Client: A glutamate on one helix stands out at this site on my target, an HTH marR-type domain-containing protein from Hyphomicrobiales. How does my nanobody meet it?

Target: MIELLFFAYRDFVADPDRILAEYGFGRAHHRVLHFVDRHPGLTIAELLDILRITKQSLNRVLKELIEQGYIAQRTGTSDRRHRLLTCTPKGRQLAQRLAGVQGRRVRRALAEMGPSLREPASRFLLAMIEPEERAAVSRLIAGGEPTAEIPAGNGACP

Starting nanobody: QVQLVESGGGSVQAGGSLRLSCAASGNTSSLYDMGWFRQGPGKEREGVASIRTWNGYTYYTDSVKGRFTISQDNAKNTIYLQMNSLKPEDTAMYFCAGSKRSSFGWLEESGYIYWGRGTQVTVSS

Predicted complex (target, then binder):
Amino acid sequence: MIELLFFAYRDFVADPDRILAEYGFGRAHHRVLHFVDRHPGLTIAELLDILRITKQSLNRVLKELIEQGYIAQRTGTSDRRHRLLTCTPKGRQLAQRLAGVQGRRVRRALAEMGPSLREPASRFLLAMIEPEERAAVSRLIAGGEPTAEIPAGNGACP
Amino acid sequence: QVQLVESGGGSVQAGGSLRLSCAASGNTSSLYDMGWFRQGPGKEREGVASIRTWNGYTYYTDSVKGRFTISQDNAKNTIYLQMNSLKPEDTAMYFCAGSKRSSFGWLEESGYIYWGRGTQVTVSS
């Protein structure tokens, strides 16, 4: 099981790495793009909570993404101290391309297992997350903007 | 999809306290932000307090800061508004609201798509 997780992760990230190389981007850029695209209006503090990286590391990646026109930053309407992050159309296009290649791998794997195993596979992944984090992670996942994935994704199959 | 039901409203004298509750039912796992809005006599509806369900981050309008506290119990799919040191100006119909995605301003009404019927709070001098 331990080594299966290693090899599965290796191949899961290799697909987007190939795309990211075209842009001179790494996995940190990908993660920031992914969550900002999924959750327009995230603050830097919220991104740090999700990514569990240093503020210095996030600021470097974020500066590059803003300067190259993938992410925009604006002041919150209710509190001008909050800097709210969104993807530009260019950033959304790249985030969706990256999500697309990863989504195809996941869908192919689930198709090999059969549709009845989607929920057990999700339960296994959730059980790998720290118990105290599971509720927050589940709500974060459920509450995001739709990605550029196949339309019949979550439970749309009856 | 999501039903929101407020409770805990009533009448109280100035300086008193009330605790509002909002129970959510249906597809509650999709609730991203939840909040309280109020509409006083002859006034427009305004945001009071909001909470982001996944991280617990809260936001308050200036007029209630330090007096009101929003909190959540995700196991019960319920948010609360503890209202202390109530003033006659707090008299309003209080509405629970929820969003499917980031409300993008926390207290802006346009960011919320699920609404309760409201519960009346009356503060007498």
């Amino acid at each position: 099981m331990i080594e299966l997780l290693f090899f599965a992760y290796r191949d899961f990230v290799a697909d987007p790495d190939r795309i990211l190389a075209e842009y001179g981007f790494g996995r940190a850029h990908h993660r920031v793009l992914h969550f900002v695209d999924r959750h327009p209006g995230l603050t830097i503090a919220e991104l740090l909570d999700i990514l569990r990286i240093t503020k210095q590391s996030l600021n470097r990646v974020l500066k590059e993404l803003i300067e190259q026109g993938y992410i925009a930053q604006r002041t919150g309407t209710s509190d001008r101290r909050h800097r709210l992050l969104t993807c530009t159309p260019k950033g959304r296009q790249l985030a969706q391309r990256l999500a697309g290649v990863q989504g195809r791998r996941v869908r192919r794997a689930l198709a090999e297992m059969g549709p009845s195993l989607r929920e057990p596979a999700s339960r296994f992944l959730l059980a790998m997350i720290e118990p105290e984090e599971r509720a927050a992670v589940s709500r974060l996942i459920a509450g995001g903007e739709p990605t550029a994935e196949i339309p019949a994704g979550n439970g749309a199959c009856p | 999809q999501v039903q929101l039901v407020e409770s805990g409203g009533g009448s109280v004298q100035a300086g008193g306290s009330l605790r509002l509750s909002c129970a959510a039912s249906g597809n509650t796992s999709s609730l991203y932000d939840m909040g309280w809005f109020r509409q006083g006599p002859g006034k427009e509806r305004e945001g009071v307090a909001s909470i982001r369900t996944w991280n617990g981050y809260t936001y308050y309008t200036d007029s209630v800061k330090g007096r009101f506290t929003i909190s959540q119990d995700n196991a019960k799919n319920t948010i609360y508004l503890q209202m202390n040191s109530l003033k006659p100006e707090d008299t309003a119909m209080y509405f629970c609201a929820g969003s499917k995605r980031s409300s993008f301003g926390w207290l802006e009404e346009s960011g919320y798509i699920y609404w309760g019927r409201g519960t009346q709070v009356t503060v007498s001098s």

Consultant: Every structure and outcome here is a computational prediction, with no assay behind it. Numbering runs sequentially along each chain, not by an antibody scheme. That glutamate, the target's E46, takes a salt bridge from binder R52 and a hydrogen bond from N55, both in CDR2. CDR1 reaches the target's H39, and CDR3 lies across its P40, G41 and L84.

Client: Taking that design as the baseline, what does the swap W106->F do?

Consultant: It is predicted to impair binding. This CDR3 tryptophan rests on the target's L84, and with phenylalanine no reliable complex emerges. The larger ring or its NH probably matters.

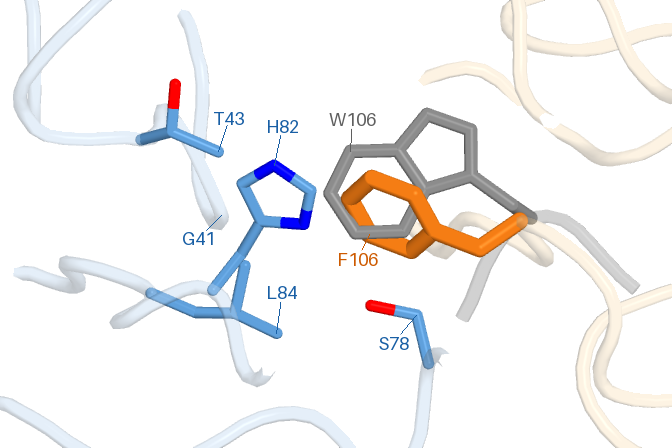
W106->F near target T43, H82 and L84, with the old side chain gray, the new one orange and target residues blue. Here and below, any dashes link polar atoms that lie close in one sampled model; the text follows the consensus of the predictions, so the two can differ.

Client: What about S30->A/Y57->F/F104->Y?

Consultant: This variant is also predicted to impair binding. Only F104 has steady contacts beforehand, with the target's P40, G41, R74 and T86. Its added hydroxyl might fit poorly there, but the placement becomes uncertain and no swap is isolated.

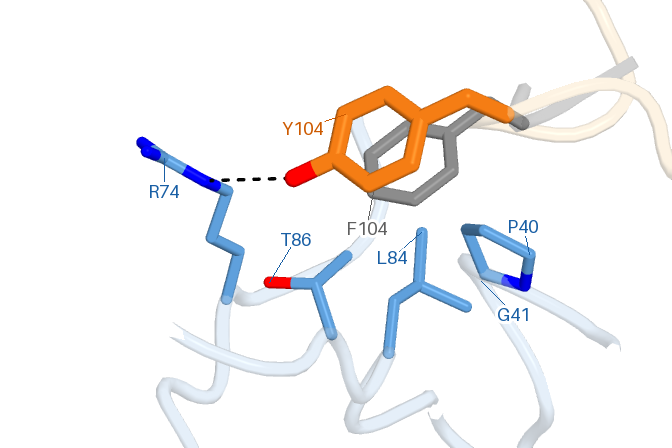
F104->Y beside target P40, G41, R74 and T86.

Client: And Y32->N/T53->D/Y59->Q/R101->N?

Consultant: Together they are predicted to impair binding severely, leaving no dependable pose. They remove the tyrosine rings lying against target H39 and H82, plus the charge that pairs with target E145.

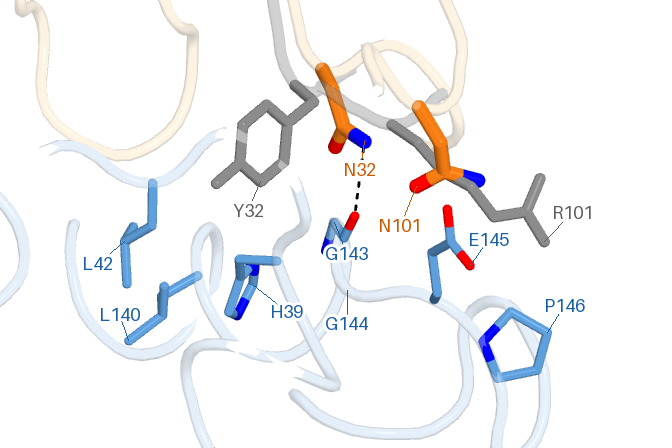
R101->N and Y32->N near target H39, G143, E145 and P146.

Client: How does Y32->D fare alone?

Consultant: That single CDR1 swap is predicted to impair binding greatly. Tyrosine hydrogen-bonds to the target's H39 and covers H39 and G143, whereas the aspartate variant cannot be placed reliably. A short, charged side chain probably cannot cover that surface.

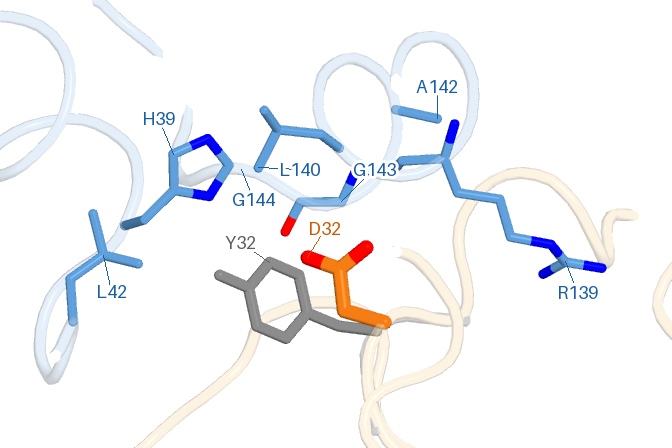
Y32->D laid onto the baseline pose, near target H39, L140 and G143.

Client: What happens with T53->L?

Consultant: It is predicted to improve binding, and becomes the baseline. In CDR2, threonine only grazes the target's R139, while leucine lies against it, plausibly using the arginine's hydrocarbon stem. That apparently outweighs lost packing of binder W54 on E46 and binder N74 on R139.

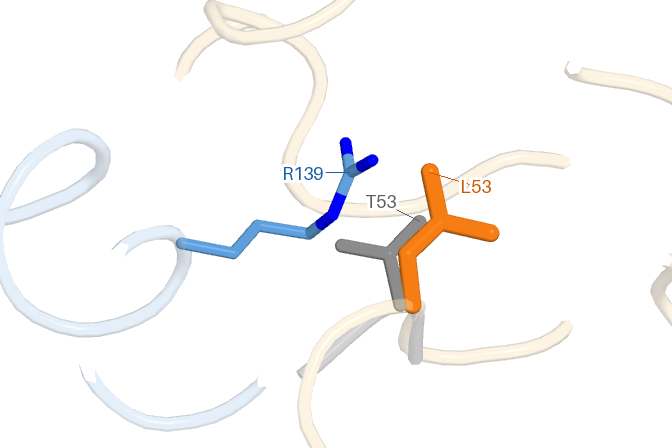
T53->L beside target R139.

Client: How about S29->V/Y32->Q/Y59->F/S103->N?

Consultant: These are predicted to impair binding, and the pose is unresolved. The serines hardly touch the target, so likelier causes are losing Y32's ring at target H39 or Y59's hydrogen bond to the target's S78 backbone.

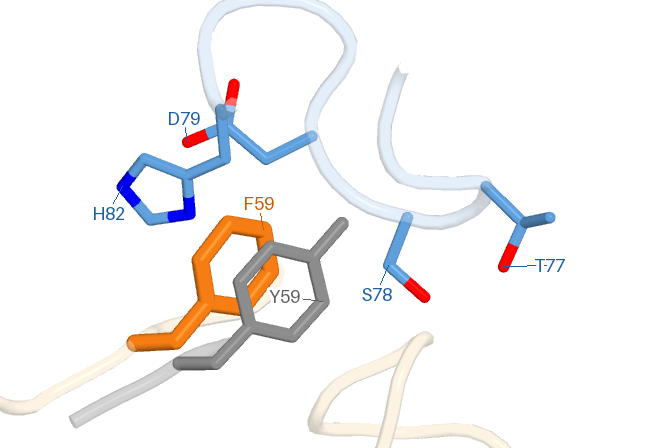
Y59->F near target S78, D79 and H82.

Client: And Y32->F/Y59->E/R101->K?

Consultant: The combination is predicted to impair binding, though the complex holds together. F32 gains the target's L140 but loses the H39 hydrogen bond. E59 hydrogen-bonds to target S78 and H82 without tyrosine's packing, and K101 keeps the E145 salt bridge but leaves P146. Lost packing may outweigh the new bonds.

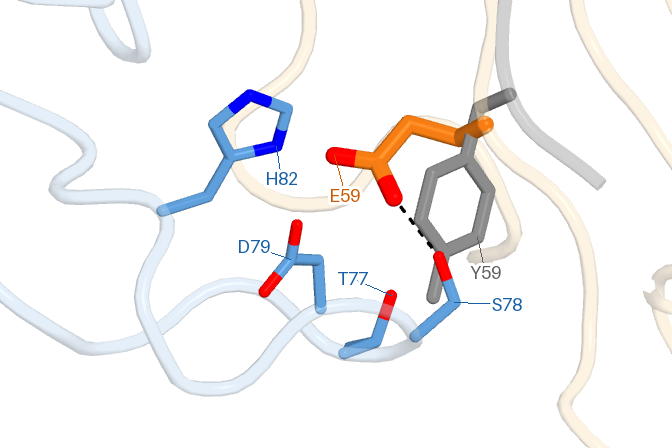
Y59->E near target S78, D79 and H82.

Client: What of W54->G/Y59->F/S102->R/F104->A?

Consultant: The set is predicted to impair binding sharply, with no trustworthy placement. It strips W54's ring from target I50, R139 and L140, and F104's from G41 and T86. Arginine may also crowd the spot where serine bonds to the target's P40 backbone.

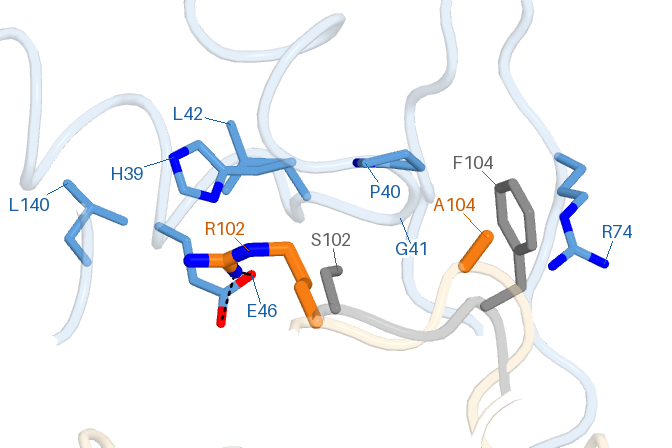
S102->R and F104->A near target H39, P40, G41 and R74.

Client: And L31->I/R52->F/Y59->K/S102->G?

Consultant: They too are predicted to impair binding heavily, and no clear pose forms. Phenylalanine cannot replace R52's salt bridge to target E46, and glycine lacks the hydroxyl S102 offers near target P40. Either could contribute.

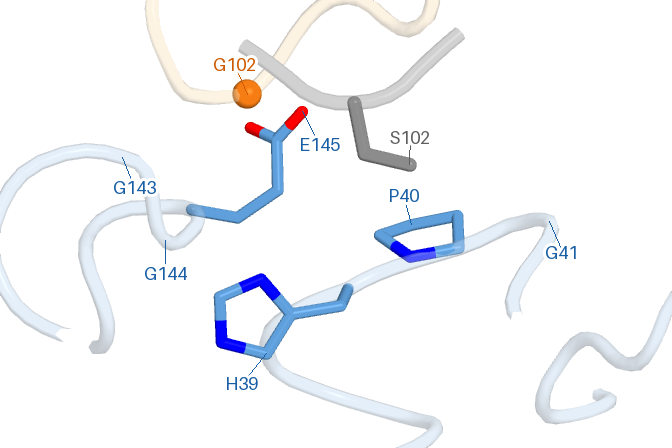
S102->G laid onto the baseline pose, near target H39, P40 and G41.

Client: What does N55->S/K100->T/F104->M do?

Consultant: This trio is predicted to improve binding, so all of it enters the baseline. S55 keeps the hydrogen bond to target E46 and adds packing there, while position 100 still just brushes G143. M104 reaches the target's R74 and L84 as well as G41 and T86, perhaps because a flexible chain follows that surface better than a ring. The credit cannot be divided.

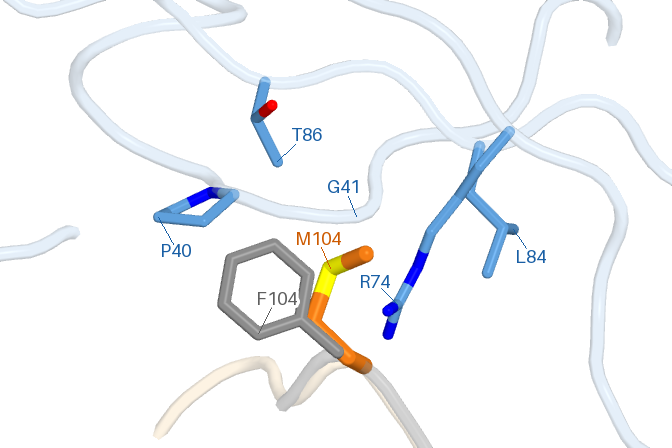
F104->M among target G41, R74, L84 and T86.

Client: And D33->S/S99->R/G105->S/I113->V?

Consultant: These are predicted to improve binding greatly, and they carry forward. Their own contacts do not explain it: S105 skims target R74 and L84, and the others make no steady contact. Elsewhere, binder R52 gains a hydrogen bond to the G41 backbone, W54 meets L42, and Y32 trades H39 for L140. The swaps may act by reshaping the loops.

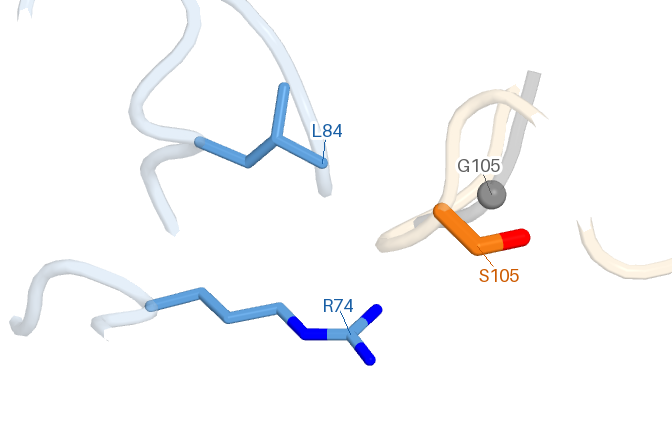
G105->S beside target R74 and L84.

Client: What about L31->D/S103->H/M104->T/W106->D?

Consultant: That variant is predicted to impair binding drastically. The pose shifts, and D106 gives up tryptophan's hold on target T43, H82 and L84. T104 still meets P40 and R74 but abandons L84 through T86, and H103 loses the backbone bond to P40. Binder E108's salt bridge to R74 also goes. This patch seems to need nonpolar bulk.

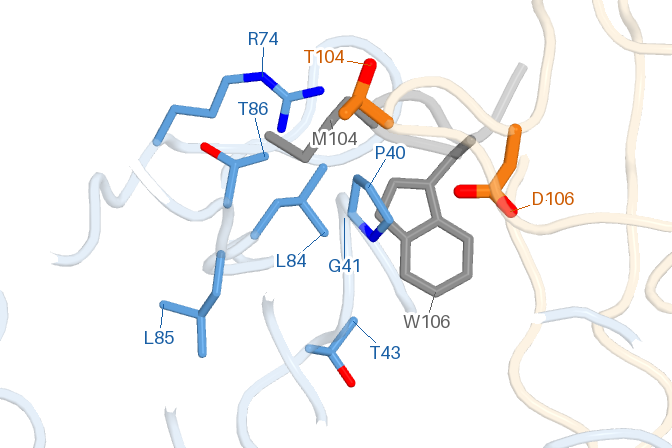
M104->T and W106->D near target P40, T43, R74 and L84.

Client: And L31->I/Y32->W/S103->N/E108->R?

Consultant: Here the swaps are predicted to impair binding. I31 and N103 keep their backbone bonds to target R139 and P40, and W32 adds contact with H39. But R108 loses the salt bridge to target R74, whose charge it now shares. That is a plausible cause, though binder W54 also leaves L42 and S102 loses its G143 bond.

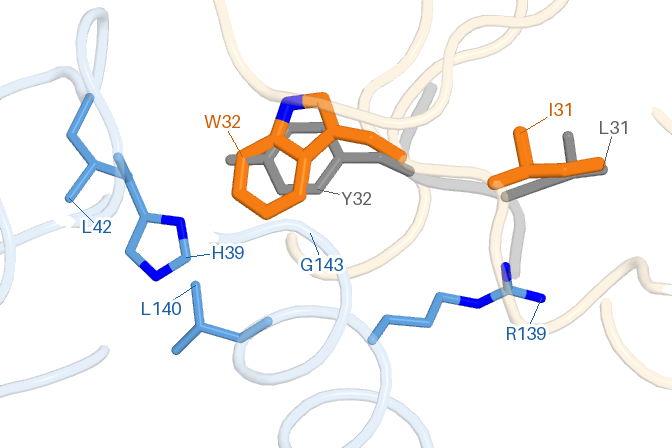
Y32->W and L31->I near target H39, R139, L140 and G143.

Client: How does R52->V/T58->Y/S103->Y fare?

Consultant: It is predicted to impair binding strongly, without a settled pose. Valine cannot reproduce R52's bonds to target E46 and G41. The tyrosines also add bulk where the binder's backbone bonds to target H82 and P40.

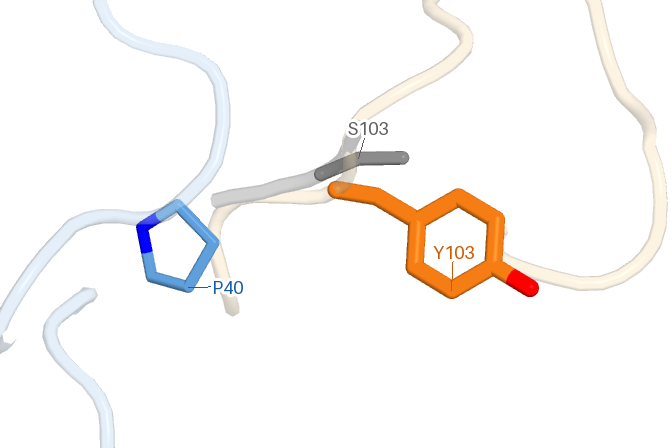
S103->Y laid onto the baseline pose, beside target P40.

Client: And S29->N/R52->H/L53->K/T100->V?

Consultant: The group is predicted to impair binding severely, and its placement is unclear. Histidine is shorter than arginine and mostly neutral, so probably a poor partner for target E46. Lysine brings a like charge to where leucine meets target R139.

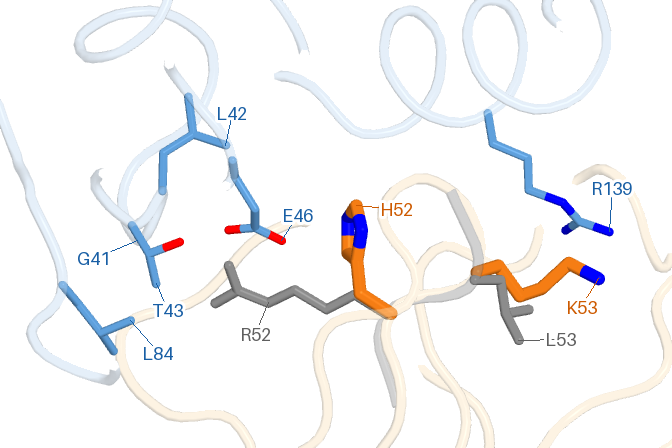
R52->H and L53->K laid onto the baseline pose, near target G41, E46 and R139.

Client: What about L31->G/Y32->R/R52->Y/Y57->L?

Consultant: Again the swaps are predicted to impair binding greatly, with no credible complex. Besides R52's charge, they remove Y32's ring from target L140 and G143. They also take away Y57, which in this baseline covers target A45, E46 and D49 and hydrogen-bonds to D49.

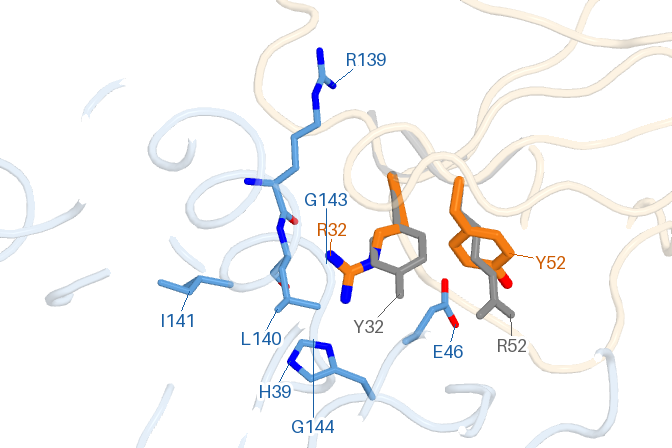
R52->Y and Y32->R laid onto the baseline pose, near target E46, L140 and G143.

Client: And L31->F/L53->P/S55->T/S105->N?

Consultant: This set is predicted to impair binding by a wide margin, leaving the pose in doubt. Proline replaces the leucine against target R139 and may distort CDR2, while threonine's extra methyl could disturb the hydrogen bond to target E46.

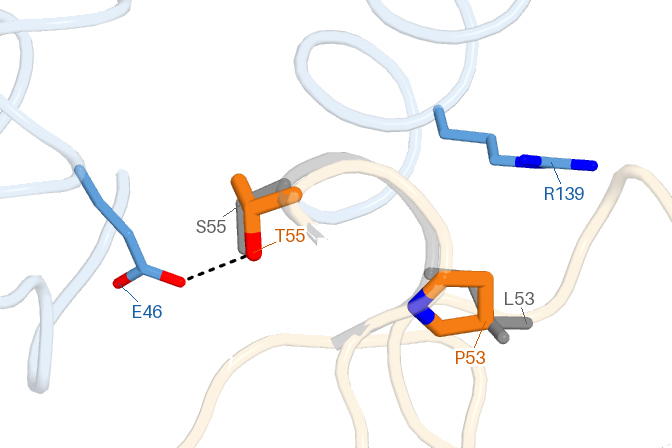
S55->T and L53->P near target E46 and R139.

Client: What does L31->F/R52->M/Y59->F/S105->L do?

Consultant: It is predicted to impair binding heavily, and no firm pose results. Methionine is long but uncharged, so it cannot form R52's salt bridge to target E46. F59 keeps a ring for target H82, but the other swaps could share the blame.

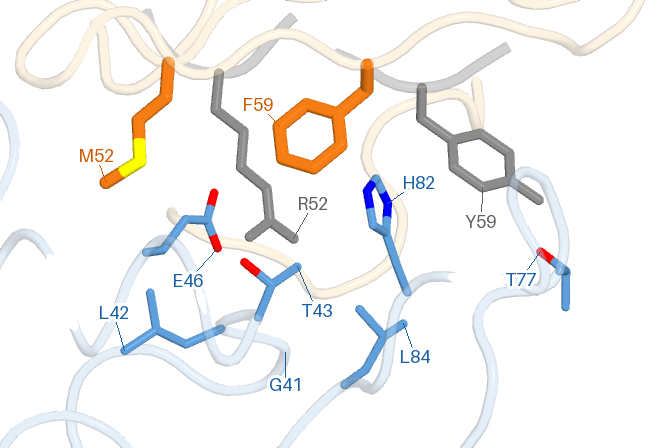
R52->M and Y59->F near target G41, E46 and H82.

Client: Which design comes out best?

Consultant: The baseline carrying D33->S/T53->L/N55->S/S99->R/K100->T/F104->M/G105->S/I113->V. It is predicted to bind far better than the start, with a confidently modelled interface.

Its sequence: QVQLVESGGGSVQAGGSLRLSCAASGNTSSLYSMGWFRQGPGKEREGVASIRLWSGYTYYTDSVKGRFTISQDNAKNTIYLQMNSLKPEDTAMYFCAGRTRSSMSWLEESGYVYWGRGTQVTVSS

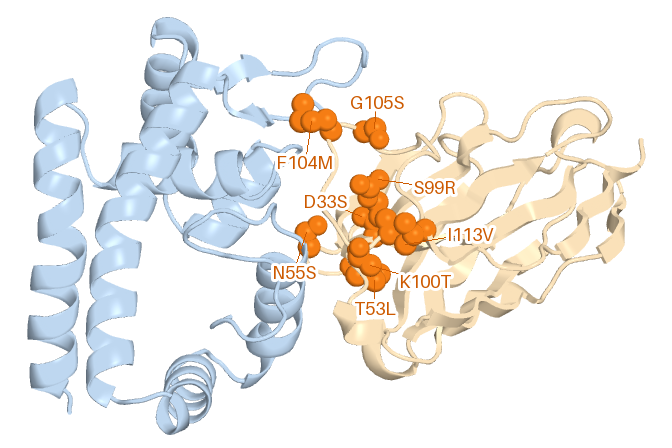
The final complex, with the target pale blue, the binder pale orange and side chains that differ from the start as orange spheres.

Client: So what does this target want?

Consultant: Around its E46 and D49, the predictions favor arginine at binder position 52, a small hydrogen-bonding residue at 55 and tyrosine at 57. Every variant replacing R52 fares far worse, though always with other swaps alongside. Near the target's R139 and L140, they favor leucine at 53, tryptophan at 54 and tyrosine at 32. From its P40 across to L84, they favor small serines at 102 and 103, methionine at 104 and tryptophan at 106, with glutamate at 108 facing R74 and tyrosine at 59 against H82.

The clearest things to avoid, each shown by a lone swap, are aspartate at 32 and phenylalanine at 106. The combined swaps also argue against stripping nonpolar bulk from the interface, crowding the backbone bonds to the target's P40, or placing positive charge beside its R74 and R139.